Side-chain substitutions in a minibinder against RsfS

The target is the bacterial ribosomal silencing factor RsfS.

Target sequence: MDIRTKQRAVVEALEDVKGRDIVVFNVAAQTAYFERVVIASGDSNRQVNALATHVHQKLKAMGANVVGIEGRRNGEWVLVDLGDIVVHVMHPAVRSHYNLEELWGGKEVKLKKETKARPAAKARRAAPKKKPARGKTVRSRSRK

Starting binder sequence: MSEEKYPYEELVRPLLRVFAHNLQGDDPKKREPAKKFLRKMYRDPEFREKIEEVIRRHFPDPKVAEKLMSAAREEQ

Predicted complex (target, then binder):
């Protein structure tokens, strides 16, 4: 599985469980042992564990090799090792104290904003035909 | 099976290898964050114990082990 597909799946898995402050760093220039570090926050120990478990399950279901997962006992810092990607899911207080971003943050990978970049502008130009607007003729254009 | 509070094993061993490389290199932009992070870990007693264990077991070159320990404890 190529790393961009794996990275997208990780970010999506974190978003599925409402992970916060998701950042991705390209660390290939800093180490030969992995290429990406992903860091995300969960607001409770339960959410931290849920985020990490979902990443693990989603990537495994896609055929990725999950090397390891550790730290689930307390749910304050869980690491999911996907080989070329290492995922840290952390409680915000622990994340702030250790500041992994300072260690790895030399080259942040821009996440694709998959939020509704709507091309609907062209659809609006092409008048909707599905709903004849007979009732709207009186209230919309011919307002007097 | 034995779950720990933090990912001590999966975190410490690969990080110490990165830190050993960065502490010996000539790039202060890599060296200084490595020193700072290592000191933060070493101040936590459970991280300290794991760090010392990993250095003893996996860093047999005494010069490398001493550089890691010196950075963890502050400079000497």
């Amino acid at each position: 599985m190529d790393i961009r597909t794996k990275q997208r799946a990780v970010v999506e898995a974190l978003e599925d469980v409402k992970g916060r402050d998701i950042v991705v760093f390209n660390v290939a220039a800093q180490t030969a042992y992995f290429e990406r570090v992903v860091i995300a926050s969960g607001d409770s120990n339960r959410q931290v564990n849920a985020l990490a478990t979902h990443v693990h399950q989603k990537l495994k279901a896609m055929g990725a090799n999950v090397v390891g997962i550790e730290g689930r006992r307390n749910g304050e810092w869980v690491l999911v090792d996907l080989g070329d990607i290492v995922v840290h899911v952390m409680h915000p207080a622990v994340r702030s104290h250790y500041n992994l971003e300072e260690l790895w943050g030399g080259k942040e990978v821009k996440l694709k904003k998959e939020t509704k970049a709507r091309p609907a502008a062209k659809a609006r130009r092409a008048a909707p035909k599905k709903k004849p607007a007979r009732g709207k003729t009186v209230r919309s254009r011919s307002r007097k | 099976m034995s779950e720990e509070k933090y990912p001590y094993e999966e975190l410490v061993r690969p990080l110490l290898r990165v830190f050993a490389h960065n502490l010996q290199g000539d790039d202060p932009k890599k060296r200084e964050p490595a020193k700072k992070f290592l000191r933060k870990m070493y101040r936590d007693p459970e991280f300290r114990e794991k760090i010392e264990e990993v250095i003893r077991r996996h860093f047999p070159d005494p010069k490398v082990a001493e550089k890691l320990m010196s950075a963890a404890r502050e400079e000497q």

All structures and effects described here are predictions, and none rests on a binding measurement.

1. The first design introduces E10D/R17Y/E53V into the binder, and the modelled interaction gets weaker. In helix 1, the shorter D10 keeps a backbone hydrogen bond to target E70 and escapes the like charge of target D81, but no longer reaches target L79. Y17 rests against target Y33 as the arginine did, and position 53 makes no lasting contact in either form. The lost packing may matter, although the substitutions cannot be separated. The starting binder remains the current lead.

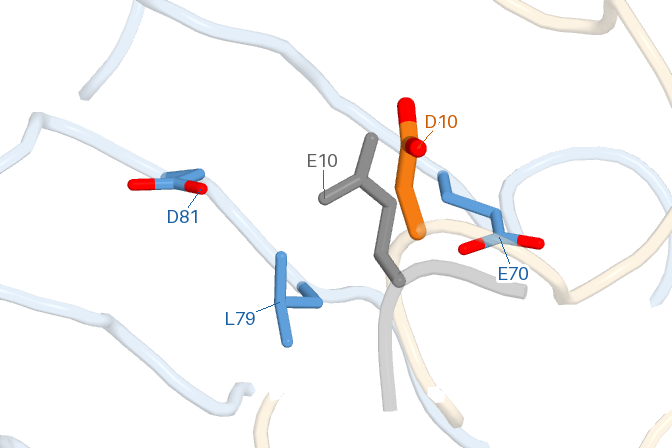
E10D beside target E70, L79 and D81, with the old side chain in gray, the new one in orange and target residues in blue. Only one of the repeated predictions is pictured each time, with dashes for its possible hydrogen bonds; a bond that most other predictions lack is treated as absent in the text.

2. P14K alone strengthens the modelled interaction. The proline in helix 1 only grazes target F34, whereas the lysine lies along target F34, L79 and V86 and forms a salt bridge with D81. Lysine probably suits this site because its methylene groups can cover a nonpolar patch while its amine meets the neighbouring acid. This design becomes the current lead.

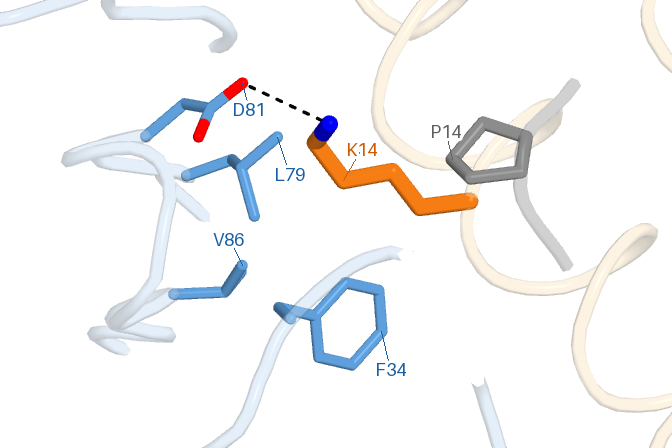
P14K with target F34, L79, D81 and V86.

3. With E3L/H21Y/F37I, the modelled interaction gets stronger. Y21 keeps the histidine's contact with target Q30 and adds a hydrogen bond to the backbone of target A29. In helix 2, I37 retains target L100 but exchanges the aromatic W77 and Y98 for L103, while loop position 3 has no stable contact before or after. Either the new bond or the fit of isoleucine among leucines could account for the gain. All three substitutions are carried forward.

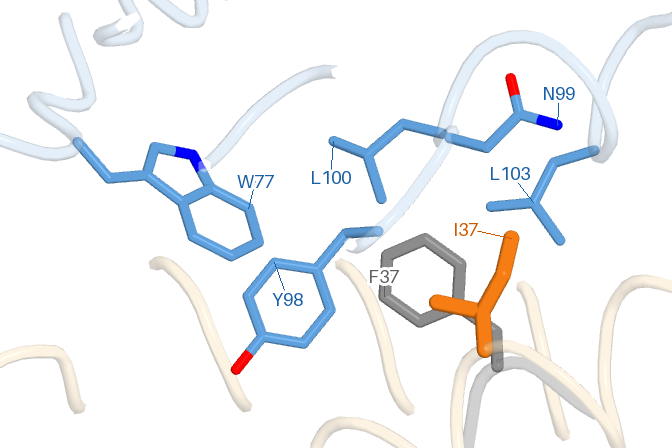
F37I among target W77, Y98, L100 and L103.

4. Adding R17Y/K30L makes the modelled interaction stronger. Tyrosine replaces arginine against target Y33, and L30 in helix 2 brushes target Q30, L103, W104 and G105, where the lysine had no settled partner. Elsewhere, binder N22 gains a hydrogen bond to the backbone of target L103, and binder M41 meets target W77. These indirect gains may contribute, but neither substitution can be credited alone. Both enter the current lead.

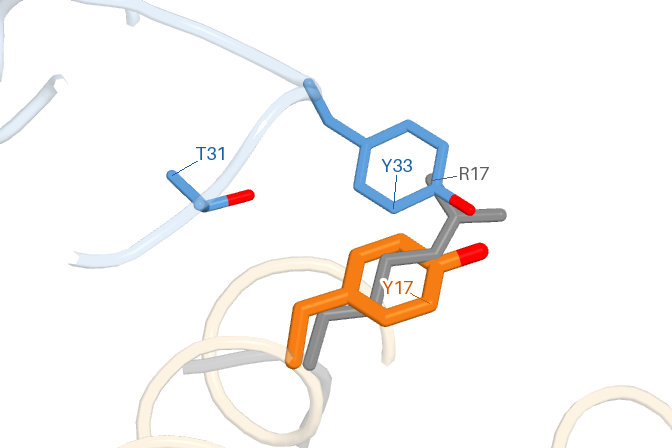
R17Y next to target T31 and Y33.

5. A34S leaves the modelled interaction essentially unchanged. Alanine and serine at this helix 2 position both only skim target L103, so the added hydroxyl appears to have little to act on. The current lead keeps A34.

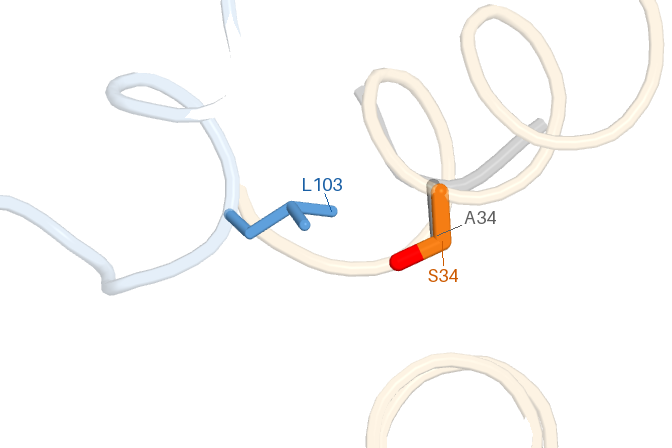
A34S near target L103.

6. The design carrying P33A has about the same modelled strength as the current lead. Either residue sits against target E102, which suggests that this helix 2 contact does not need the proline ring. The substitution is not retained.

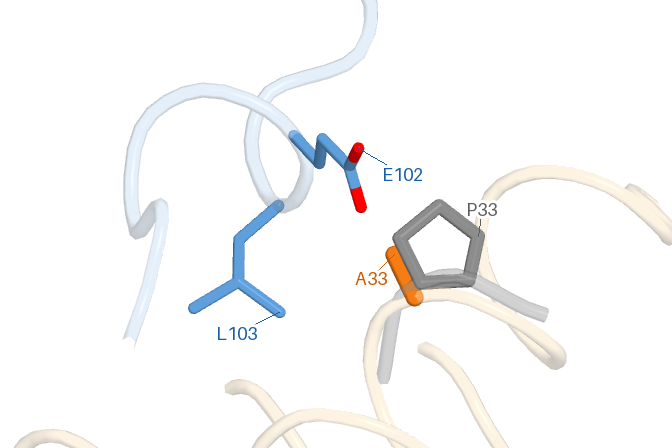
P33A with target E102 and L103.

7. K14P/L30K restores two starting residues, and the modelled interaction becomes much weaker. P14 still touches target F34 but gives up V86 and the salt bridge to D81, and K30 brings a positive charge close to target K107. Hydrogen bonds from binder Y8 to target N74 and from binder N22 to the target L103 backbone also disappear. Given design 2, losing K14 is probably part of the cost, and repulsion at position 30 may add to it. The current lead stands.

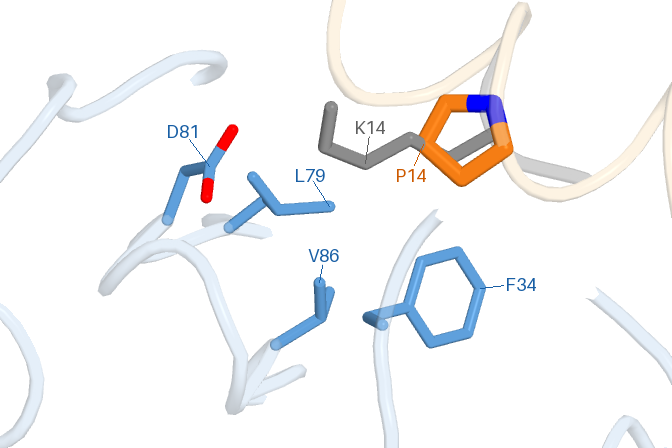
K14P with target F34, L79, D81 and V86.

8. L15M/D44I/F47Y greatly weakens the modelled interaction. In helix 1, L15 is seated against target W77 and L100, whereas M15 makes only glancing contact with H88, L100 and L103. Isoleucine at loop position 44 cannot supply the aspartate's hydrogen bond to target Y98, and Y47 in helix 3 scarcely reaches target W77 and Y98, both of which the phenylalanine engages. The hold on this hydrophobic surface seems to loosen in several places, with no single substitution identifiable as the cause. None is kept.

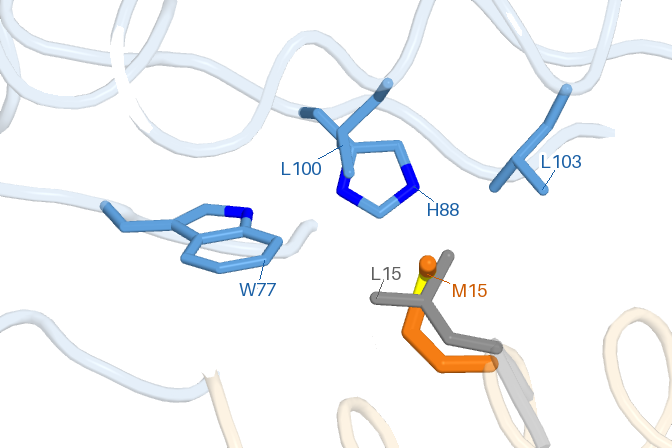
L15M among target W77, H88, L100 and L103.

9. Y17I makes no appreciable difference to the modelled interaction. Isoleucine lies against target Y33 just as tyrosine does, so an aromatic ring is apparently dispensable here. Y17 stays in the current lead.

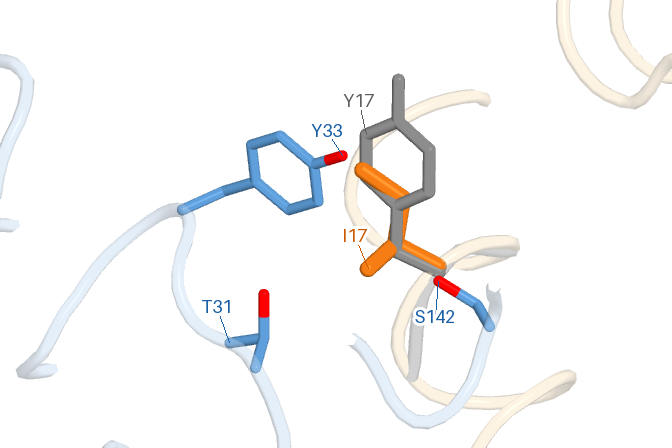
Y17I near target T31 and Y33.

10. After P7Y, the modelled interaction is about as strong as before. The proline, in the binder's N-terminal loop, lightly touches target E70 and G71, and the tyrosine settles more firmly against G71. This extra contact brings no evident benefit, and the substitution is set aside.

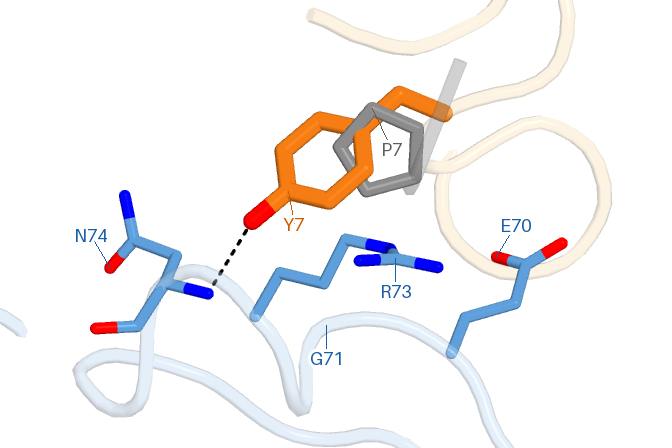
P7Y with target E70, G71, R73 and N74.

11. With E10S/M41L, the modelled interaction holds level. S10 removes the like charge near target D81 and preserves the hydrogen bond to target E70, which runs through the backbone. In helix 2, L41 covers target W77 and Y98 as methionine does. Both positions seem tolerant of these changes, though opposing effects could cancel. The current lead is unchanged.

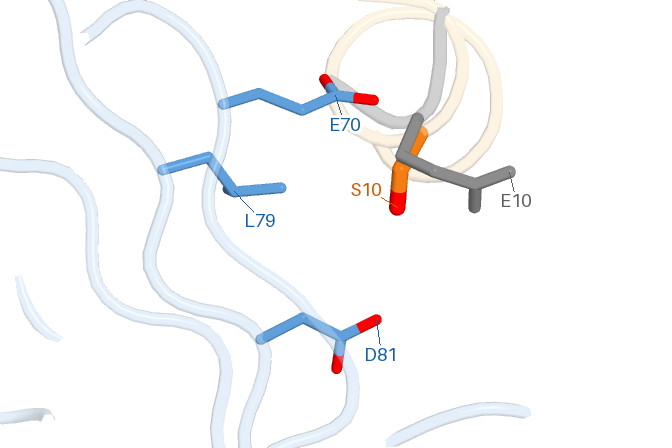
E10S beside target E70, L79 and D81.

12. Y17M/K63E yields a weaker modelled interaction. M17 maintains the contact with target Y33, and position 63 in helix 4 has no persistent target partner with either charge. Binder Y21 and N22, however, lose their hydrogen bonds to the backbones of target A29 and L103, respectively. This might reflect a small shift of helix 1, but the contacts of the substituted residues do not explain the result. The pair is dropped.

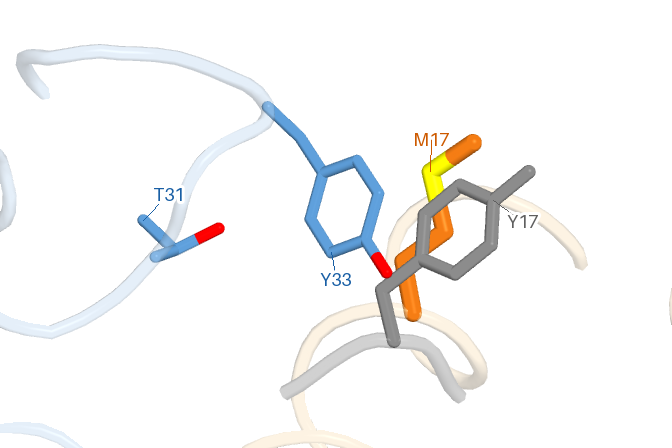
Y17M next to target T31 and Y33.

13. When F47M is made alone, the modelled interaction weakens. Phenylalanine spans target W77 and Y98, while methionine reaches only W77. Binder M41 also loses contact with W77, and the hydrogen bonds from binder D44 to target Y98 and binder Y8 to target N74 are lost. A flat, nonpolar ring probably organizes this region better than a flexible chain, and the loose contact of Y47 in design 8 hints that aromaticity alone may not suffice. F47 is retained.

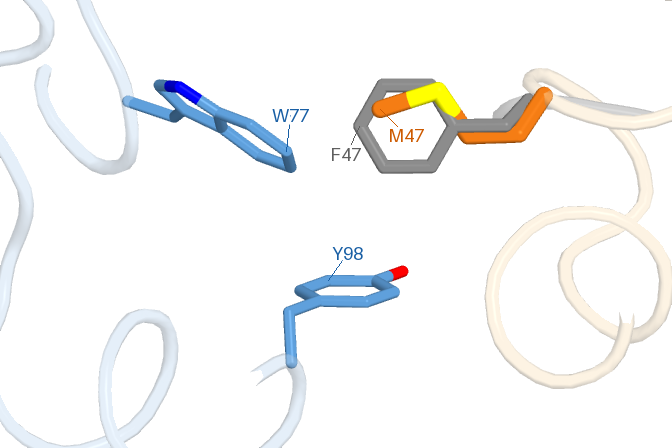
F47M with target W77 and Y98.

14. The combination E4W/Y21M/P33E lowers the strength of the modelled interaction. W4 in the N-terminal loop loses the glutamate's contact with target R73. M21 still meets target Q30 but lacks the tyrosine's hydrogen bond to the A29 backbone. E33 places an acid beside target E102, and the salt bridge from binder K36 to E102 disappears. Each change is a plausible contributor, and none is carried forward.

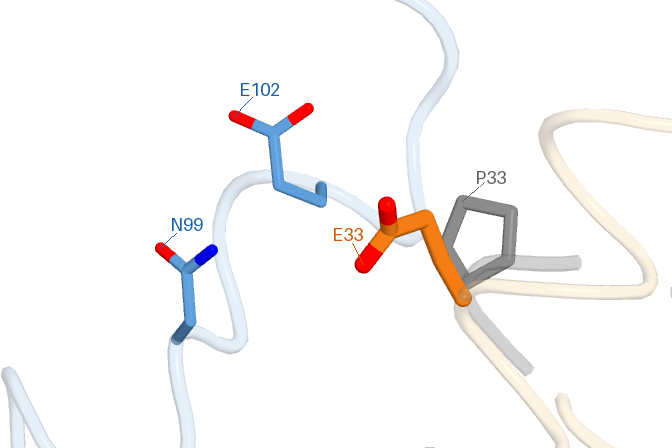
P33E near target N99 and E102.

15. L11Y on its own makes the modelled interaction much weaker. In helix 1, leucine nestles against target W77 and L79 and makes a backbone hydrogen bond to E70. Tyrosine keeps L79, reaches target V86 and H88 and hydrogen bonds to the latter, but abandons W77 and E70. Binder K14 and L15 also lose their respective contacts with target V86 and W77. The larger ring probably cannot fit the leucine's site without disturbing its neighbours, and the current lead keeps L11.

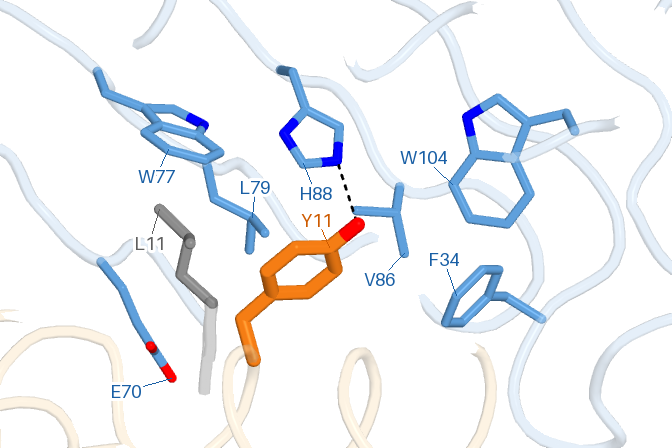
L11Y among target E70, W77, L79, V86 and H88.

16. E10N/F19D/K40A produces a far weaker modelled interaction. N10 gains a hydrogen bond to target D81 and closer contact with E70 and L79. However, D19 in helix 1 forfeits the phenylalanine's contact with target L103, and A40 in helix 2 keeps target Y98 but loses H97, including the hydrogen bond to its backbone. Binder L15 also parts from target W77 and L100. These losses seem to outweigh any gain at position 10, although their shares are unresolved. The design is not adopted.

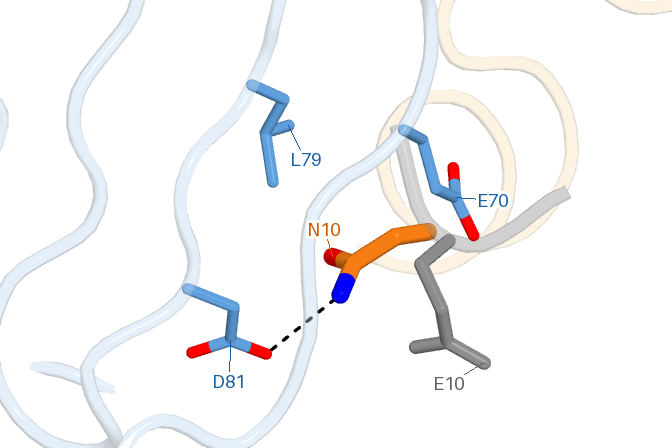
E10N beside target E70, L79 and D81.

The best binder overall is design 4, which carries E3L/P14K/R17Y/H21Y/K30L/F37I. Its modelled interaction is much stronger than that of the starting binder, and its interface is predicted with confidence.

Final binder sequence: MSLEKYPYEELVRKLLYVFAYNLQGDDPKLREPAKKILRKMYRDPEFREKIEEVIRRHFPDPKVAEKLMSAAREEQ

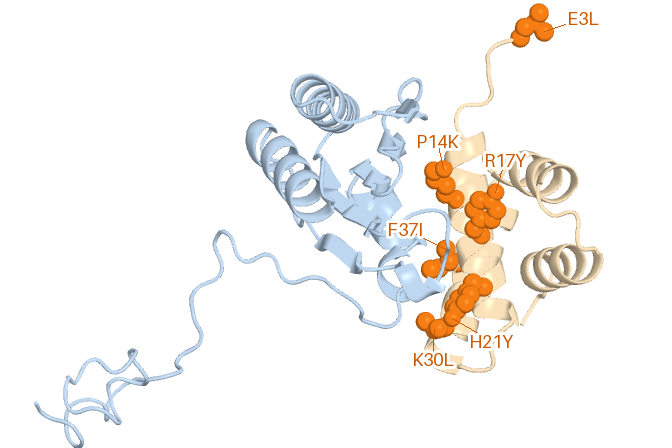
The final complex, with the target in pale blue, the binder in pale orange and the side chains that differ from the start as orange spheres.

The predictions favor a binder that covers the hydrophobic surface formed by target F34, W77, L79, Y98, L100, L103 and W104, with polar bonds around its edge. Single substitutions give the clearest preferences: lysine at binder position 14 to cross the nonpolar patch and pair with target D81, leucine rather than tyrosine at 11, and phenylalanine rather than methionine at 47. Grouped substitutions suggest, less directly, keeping nonpolar L15, F19 and I37 in the binder, along with Y21, K40 and D44 as hydrogen-bonding partners for target A29, H97 and Y98. Binder positions 7, 10, 17, 33, 34 and 41 each accept at least one alternative with little predicted effect. The predictions argue against extra bulk at position 11, proline at 14 and loss of the ring at 47, and more tentatively against an acid at 19 or like charges beside target E102 and K107.